# Redesigning an antibody Fv against a YafQ family toxin

The target is a YafQ family toxin from a type II toxin-antitoxin system of Prevotellaceae.

Target sequence: MELKVTTQFKKDLKRYKHHVNLMNSLEIVLCRLQEEGEVAPEYLPHPLRGDYKDCMECHVMDDFLLIWFDKSEPVIKLLRLGSHAELFGKGKKK

The binder is an antibody Fv that starts as: VH: EVQLVESGGGLVQPDGSLRLSCAVSGYKITKTSYFNWIRQTPGKGLEWVASVILFDMEDYNPSVKGRITISRDGSKNTFYLQMNSLRAEDTAVYYCAKDKLPNKYRVFDVWGQGTLVTVSS VL: DIQLTQSPSSLSASVGDRVTITCRASKSINVNGGEGVNWYQQKPGRAPKLLIYASSNLLSGVPSRFSGSGSGTHFTLTISSLQPEDFATYYCQQYQFWLWTFGQGTKVEIK

The site is largely helical, taking in Phe9, Leu13, much of the stretch from Val20 to Gln34, and Tyr43. Strands contribute Leu3, Val5 and Leu78, and a loop supplies Lys17 and His18.

Nothing here has been assayed: all structures and effects on binding are a model's predictions. Binder residues are marked VH or VL, and unmarked residues belong to the target. Numbering is sequential along each chain and follows no antibody scheme. Each mutant is made from, and compared with, the parent sequence, meaning the best design so far.

## VH T32S + F55L

Is VH T32S + F55L a predicted upgrade?

No, more of a sidegrade. The replacements remove a methyl group in CDR-H1 and exchange an aromatic ring for a branched side chain in CDR-H2. Neither the starting design nor the mutant can be placed reliably on the target, so there are no contacts to compare. The parent sequence stays.

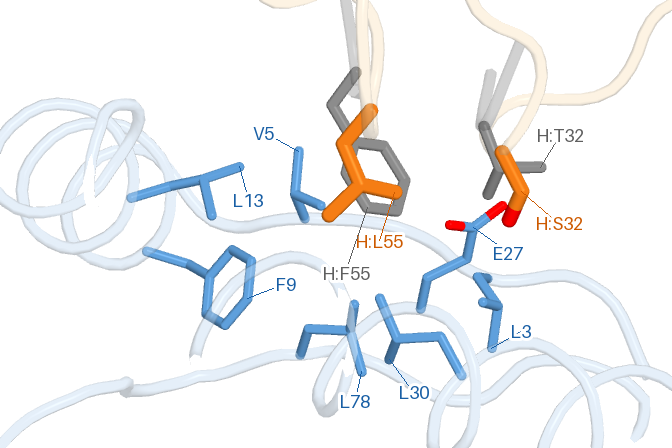
VH F55L and T32S with target Leu3, Val5, Phe9, Glu27 and Leu30, showing old side chains in gray, new ones in orange and target residues in blue. These views use one predicted model apiece and draw its polar contacts as dashes; the discussion ignores those that don't recur across predictions.

## VH T32N + K100H

Does VH T32N + K100H weaken or strengthen the modelled association with the target?

It weakens it. CDR-H1 acquires a polar amide, and CDR-H3 trades a positive charge for a mostly neutral ring. With no dependable binding geometry, the cause is unclear. Neither replacement is kept.

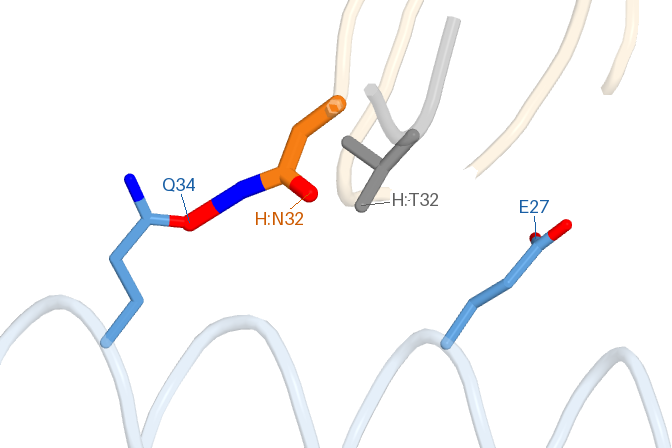
VH T32N with target Glu27 and Gln34.

## VH T32N + L54Y

Does VH T32N + L54Y gain or lose predicted affinity?

It loses affinity. The same asparagine now accompanies a bulky tyrosine in CDR-H2. The Fv's placement is still uncertain, so no contact accounts for the loss, and the parent sequence stands.

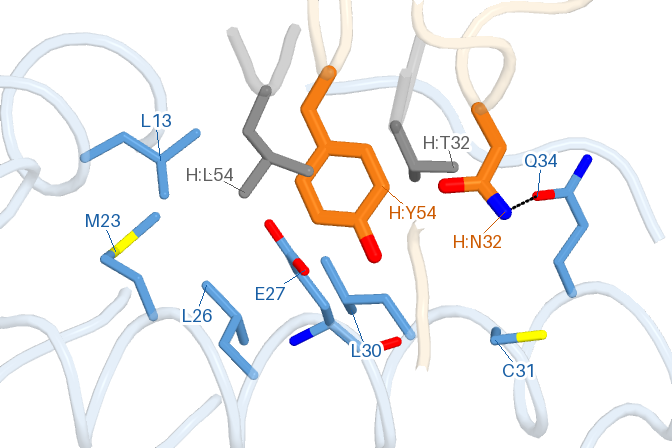
VH L54Y and T32N with target Leu13, Met23, Leu26, Glu27, Leu30 and Cys31.

## VH L54Y + F55L

Is VH L54Y + F55L expected to be an upgrade?

No, a downgrade. In effect, the pair moves the aromatic ring one position earlier in CDR-H2. Again there is no trustworthy complex to explain the result, and the mutant is set aside.

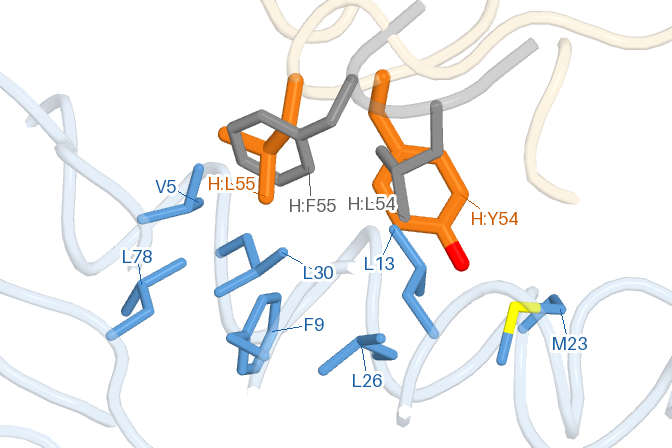
VH F55L and L54Y with target Val5, Phe9, Leu13, Leu26, Leu30 and Leu78.

## VH T32V + Y34S

Does VH T32V + Y34S weaken or strengthen the predicted association?

It strengthens it greatly, and the Fv now has a well-defined position on the target. In CDR-H1, VH Val32 rests against Leu30 and Cys31, while VH Ser34 forms a hydrogen bond with Glu27.

Valine resembles threonine in shape but has a methyl in place of the hydroxyl, which suits a nonpolar patch of helix. Serine offers a hydroxyl on a much shorter side chain than tyrosine, perhaps letting that helix approach. The replacements arrive together, so neither earns sole credit. Both enter the parent sequence.

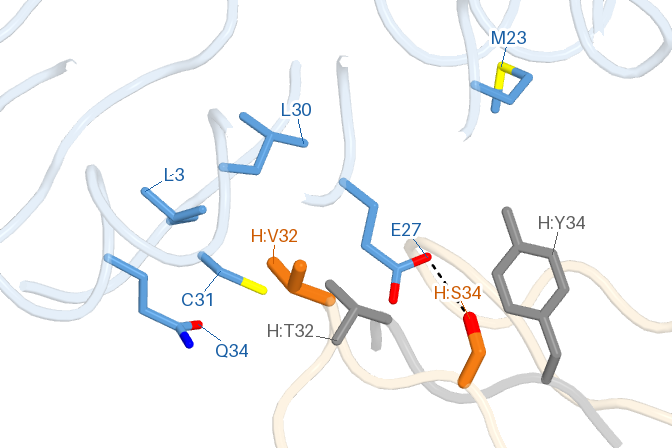
VH T32V and Y34S with target Glu27, Leu30, Cys31 and Gln34.

## VH R106H + VL F97H

Does VH R106H + VL F97H gain or lose affinity?

Neither; predicted affinity is about the same. In CDR-H3, VH Arg106 forms a hydrogen bond with Asn24 and a salt bridge with Glu27. Histidine gives up the salt bridge but still bonds to Asn24 and also packs against it. VL position 97, in CDR-L3, only grazes Val20 with either ring.

Elsewhere, VH Leu101 loses its packing with Asn24 and Ile28, as does VL Tyr95 with Val20. The lost contacts appear dispensable or compensated in this mutant. The parent sequence is unchanged.

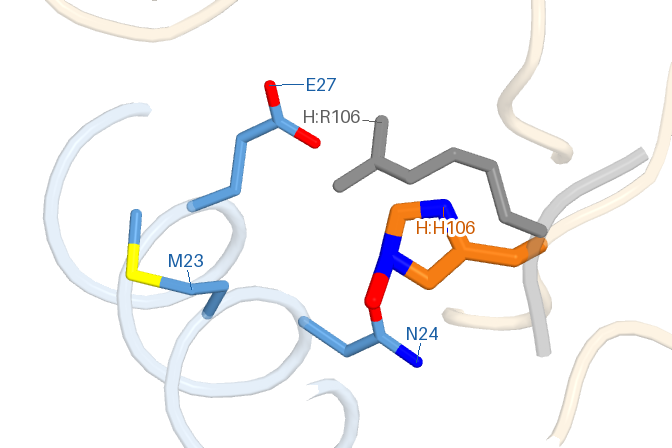
VH R106H with target Met23, Asn24 and Glu27.

## VH F55V + D59Q

Is VH F55V + D59Q an upgrade?

No, it is a large predicted downgrade. VH Phe55 reaches from CDR-H2 into a hydrophobic cluster of Leu3, Val5, Phe9, Leu13, Leu30 and Leu78, whereas valine meets only Leu3 and Val5. VH Asp59 forms a salt bridge with Lys17, which neutral glutamine merely brushes.

Packing also disappears between VH Leu54 and Leu26, VH Leu101 and Ile28, and VL Tyr95 and Val20. An underfilled cluster and a missing charge pair could both contribute. The mutant is discarded.

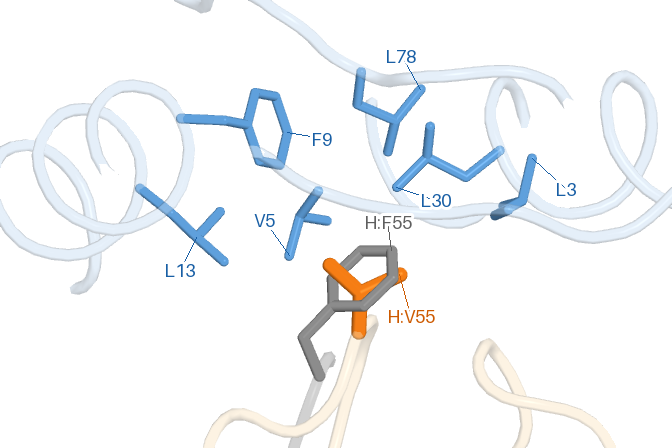
VH F55V with target Leu3, Val5, Phe9, Leu13, Leu30 and Leu78.

## VH L54H + Y105L

Does VH L54H + Y105L weaken or strengthen the computed association?

It weakens it sharply, leaving no reliable placement for the Fv. In the parent sequence, VH Leu54 lies against Leu13, Leu26 and Glu27, while VH Tyr105 in CDR-H3 has no consistent target partner. A polar ring on a largely nonpolar surface is the likelier problem, although the tyrosine could help shape its loop. Neither replacement is carried forward.

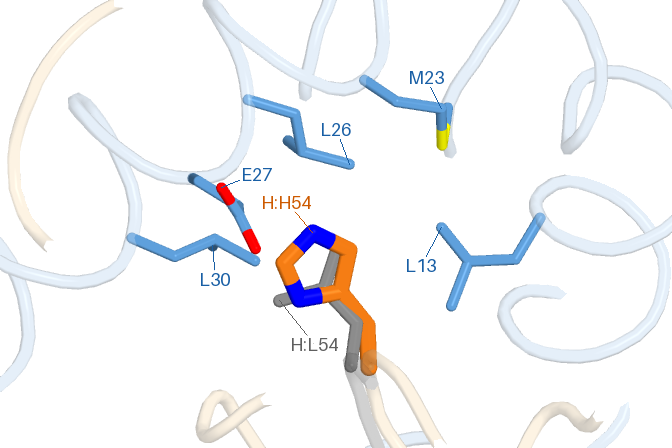
VH L54H with target Leu13, Met23, Leu26, Glu27 and Leu30.

## VH L101D + VL G34V

Does VH L101D + VL G34V gain or lose affinity?

Neither; computed affinity is essentially unchanged. VH Leu101 packs against Asn24, Glu27 and Ile28, but aspartate makes no lasting contact. In CDR-L1, the backbone hydrogen bond from VL Gly34 to Asn21 gives way to a faint touch from valine.

Other contacts shift too. VH Leu54 picks up Met23, VH Met57 picks up Lys14, and VL Trp100 meets Val20, while VH Thr30 lets go of Gln34 and VH Phe55 of Leu13. Gains may offset losses. The parent sequence stays.

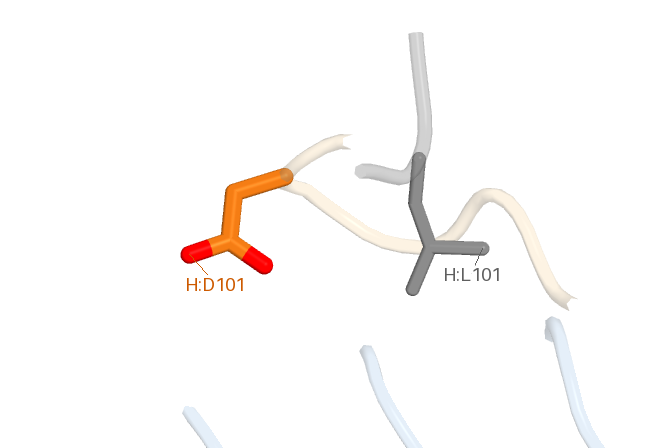
VH L101D, with the old binder laid onto the new pose and no target residue near enough to draw.

## VH L54G + VL N32H

Is VH L54G + VL N32H a predicted upgrade?

No, a severe downgrade, and the complex is no longer well defined. Glycine removes the VH side chain that meets Leu13, Leu26 and Glu27, and may loosen CDR-H2. VL Asn32 in CDR-L1 only skims Asn21 beforehand.

Two different replacements of VH Leu54 now coincide with loss of a clear binding geometry. That suggests the leucine matters, though neither is tested alone. The mutant is dropped.

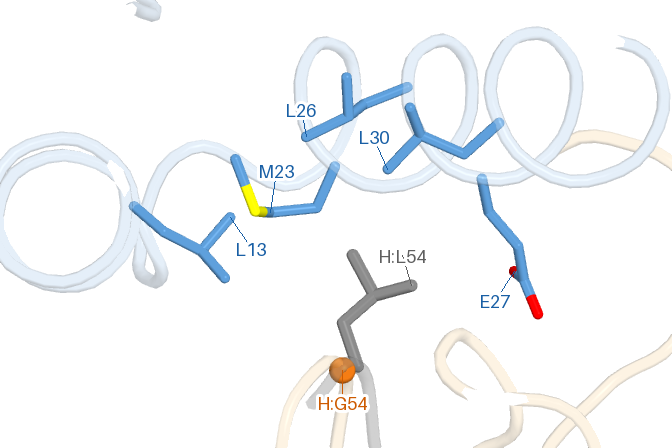
VH L54G with target Leu13, Met23, Leu26, Glu27 and Leu30.

## VL G33N + Y95L

Does VL G33N + Y95L weaken or strengthen the modelled association?

It strengthens it. VL Gly33 has a backbone hydrogen bond to Asn21, which the new asparagine hardly contacts. In CDR-L3, VL Leu95 packs against Val20 as the tyrosine does, and VL Trp98 now joins it there. VH Asp99 also no longer sits close to the like-charged Glu27.

Better nonpolar cover of Val20 and less repulsion plausibly outweigh the lost hydrogen bond, but neither can be traced to one replacement. Both replacements join the parent sequence.

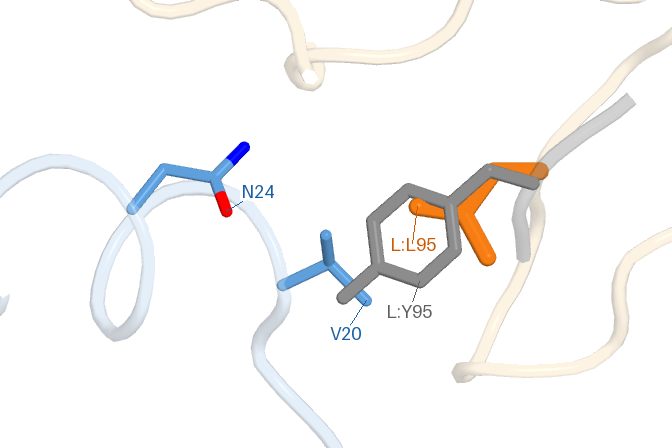
VL Y95L with target Val20 and Asn24.

## VH F55I + VL G34A

Does VH F55I + VL G34A gain or lose predicted affinity?

It loses affinity. Isoleucine at VH position 55 keeps Val5 and Leu13 but misses Leu3, Phe9, Leu30 and Leu78. VL position 34 has only marginal contact with Asn21 before and after.

As with valine, being hydrophobic seems insufficient: a smaller, beta-branched side chain probably cannot span the cluster as the phenyl ring does. The parent sequence is retained.

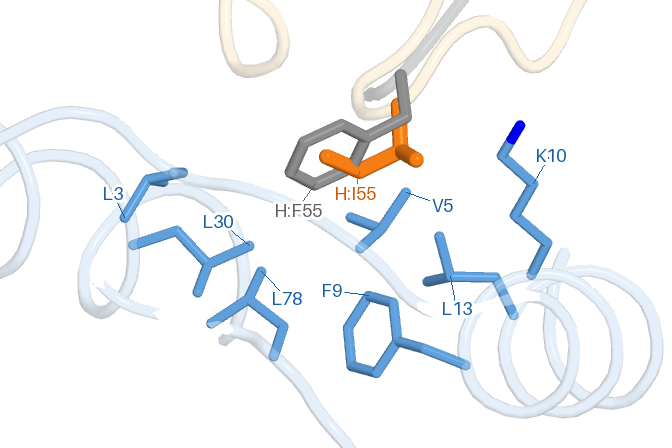
VH F55I with target Leu3, Val5, Phe9, Leu13, Leu30 and Leu78.

## VH V32S + S34H

Is VH V32S + S34H expected to be an upgrade?

No, a major downgrade. Serine at VH position 32 gives up valine's packing with Leu30 and Cys31 and only brushes Glu27 and Gln34. VH His34 leans on Glu27 without the hydrogen bond that serine makes, and VH Thr30 loses its hydrogen bond to Gln34. CDR-H1 appears to lose both its nonpolar and its polar hold on the helix. Neither replacement is kept.

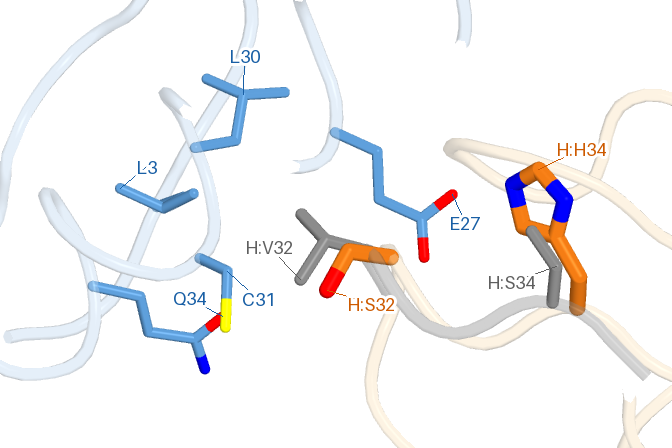
VH V32S and S34H with target Leu3, Glu27, Leu30, Cys31 and Gln34.

## VH E58T + F108M

Does VH E58T + F108M weaken or strengthen the predicted association?

It strengthens it. VH position 58 in CDR-H2 has a backbone hydrogen bond to Lys17 with either side chain, and VH position 108 in CDR-H3 has no persistent target contact before or after. The contacts do not explain the gain, though an indirect effect on loop shape is possible. Both replacements pass into the parent sequence.

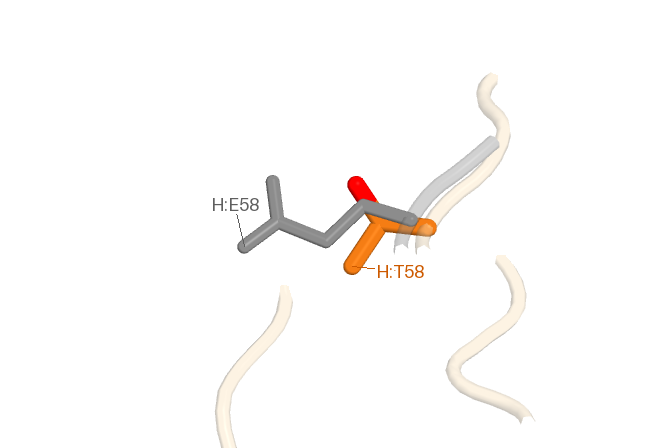
VH E58T, with no target residue close enough to be drawn.

## VH S34H + M57E

Does VH S34H + M57E gain or lose computed affinity?

It loses affinity. This time VH His34 keeps the hydrogen bond to Glu27 and adds packing. In CDR-H2, VH Met57 lies against Leu13 and Lys17; glutamate preserves both contacts, adds Lys14, and forms salt bridges with Lys10 and Lys17. VH Leu54 gains Leu13 and Leu30, while VH Lys104 loses Tyr43.

The richer set of contacts does not account for the decline. Stripping water from glutamate may cost more than the salt bridges return, or histidine may fit less comfortably than serine. The parent sequence stands.

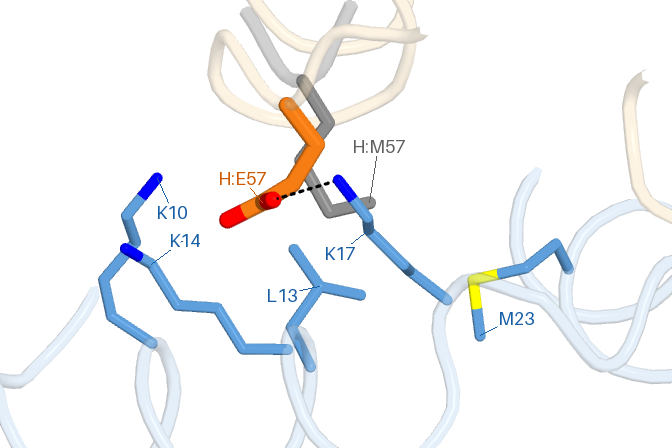
VH M57E with target Lys10, Leu13, Lys14, Lys17 and Met23.

## The resulting design

The best design carries VH T32V + Y34S + E58T + F108M and VL G33N + Y95L. It is predicted to bind far better than the starting Fv, through a confidently modelled interface.

Its sequence is: VH: EVQLVESGGGLVQPDGSLRLSCAVSGYKITKVSSFNWIRQTPGKGLEWVASVILFDMTDYNPSVKGRITISRDGSKNTFYLQMNSLRAEDTAVYYCAKDKLPNKYRVMDVWGQGTLVTVSS VL: DIQLTQSPSSLSASVGDRVTITCRASKSINVNNGEGVNWYQQKPGRAPKLLIYASSNLLSGVPSRFSGSGSGTHFTLTISSLQPEDFATYYCQQLQFWLWTFGQGTKVEIK

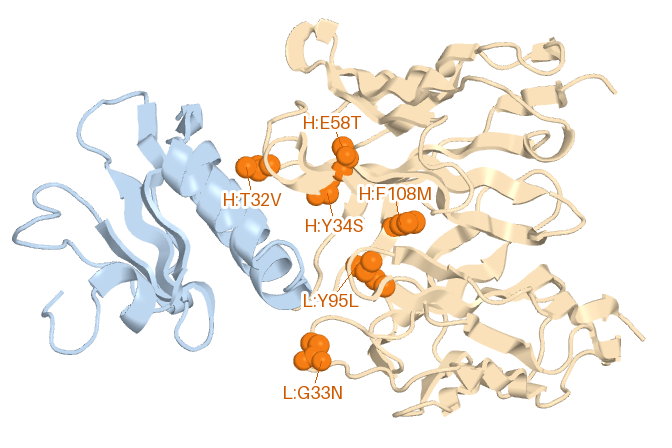
The whole final complex, with the target in pale blue, the binder in pale orange and side chains that differ from the start as orange spheres.

## What this target wants from a binder

The predictions favor a hydrophobic core supplied by CDR-H2. VH Phe55 provides an aromatic ring for Val5, Phe9, Leu13, Leu30 and Leu78, with VH Leu54 against Leu26 and Glu27, and VH Met57 against Leu13 and Lys17. In CDR-H1, they favor a compact nonpolar VH Val32 for Leu30 and Cys31, paired with a small hydrogen-bonding VH Ser34 for Glu27. In CDR-L3, VL Leu95 and VL Trp98 cover Val20, and the tryptophan also reaches Lys17 and Met23.

Polar contacts surround this core. VH Asp59 and the backbone of VH Thr58 engage Lys17, VH Thr30 bonds to Gln34, and the backbone of VL Asn32 bonds to Asn21. VH Leu101, VH Lys104 and VH Arg106 gather around Asn24 and its neighbors, although the leucine and arginine each appear replaceable at little predicted cost.

Because every replacement comes paired with another, the cautions are inferences. The predictions disfavor valine or isoleucine at VH position 55, glycine or histidine at VH 54, serine in place of VH Val32, histidine at VH 34, and loss of the negative charge at VH 59. Extra salt bridges are no guarantee of better predicted binding, so nonpolar fit is the first thing to preserve.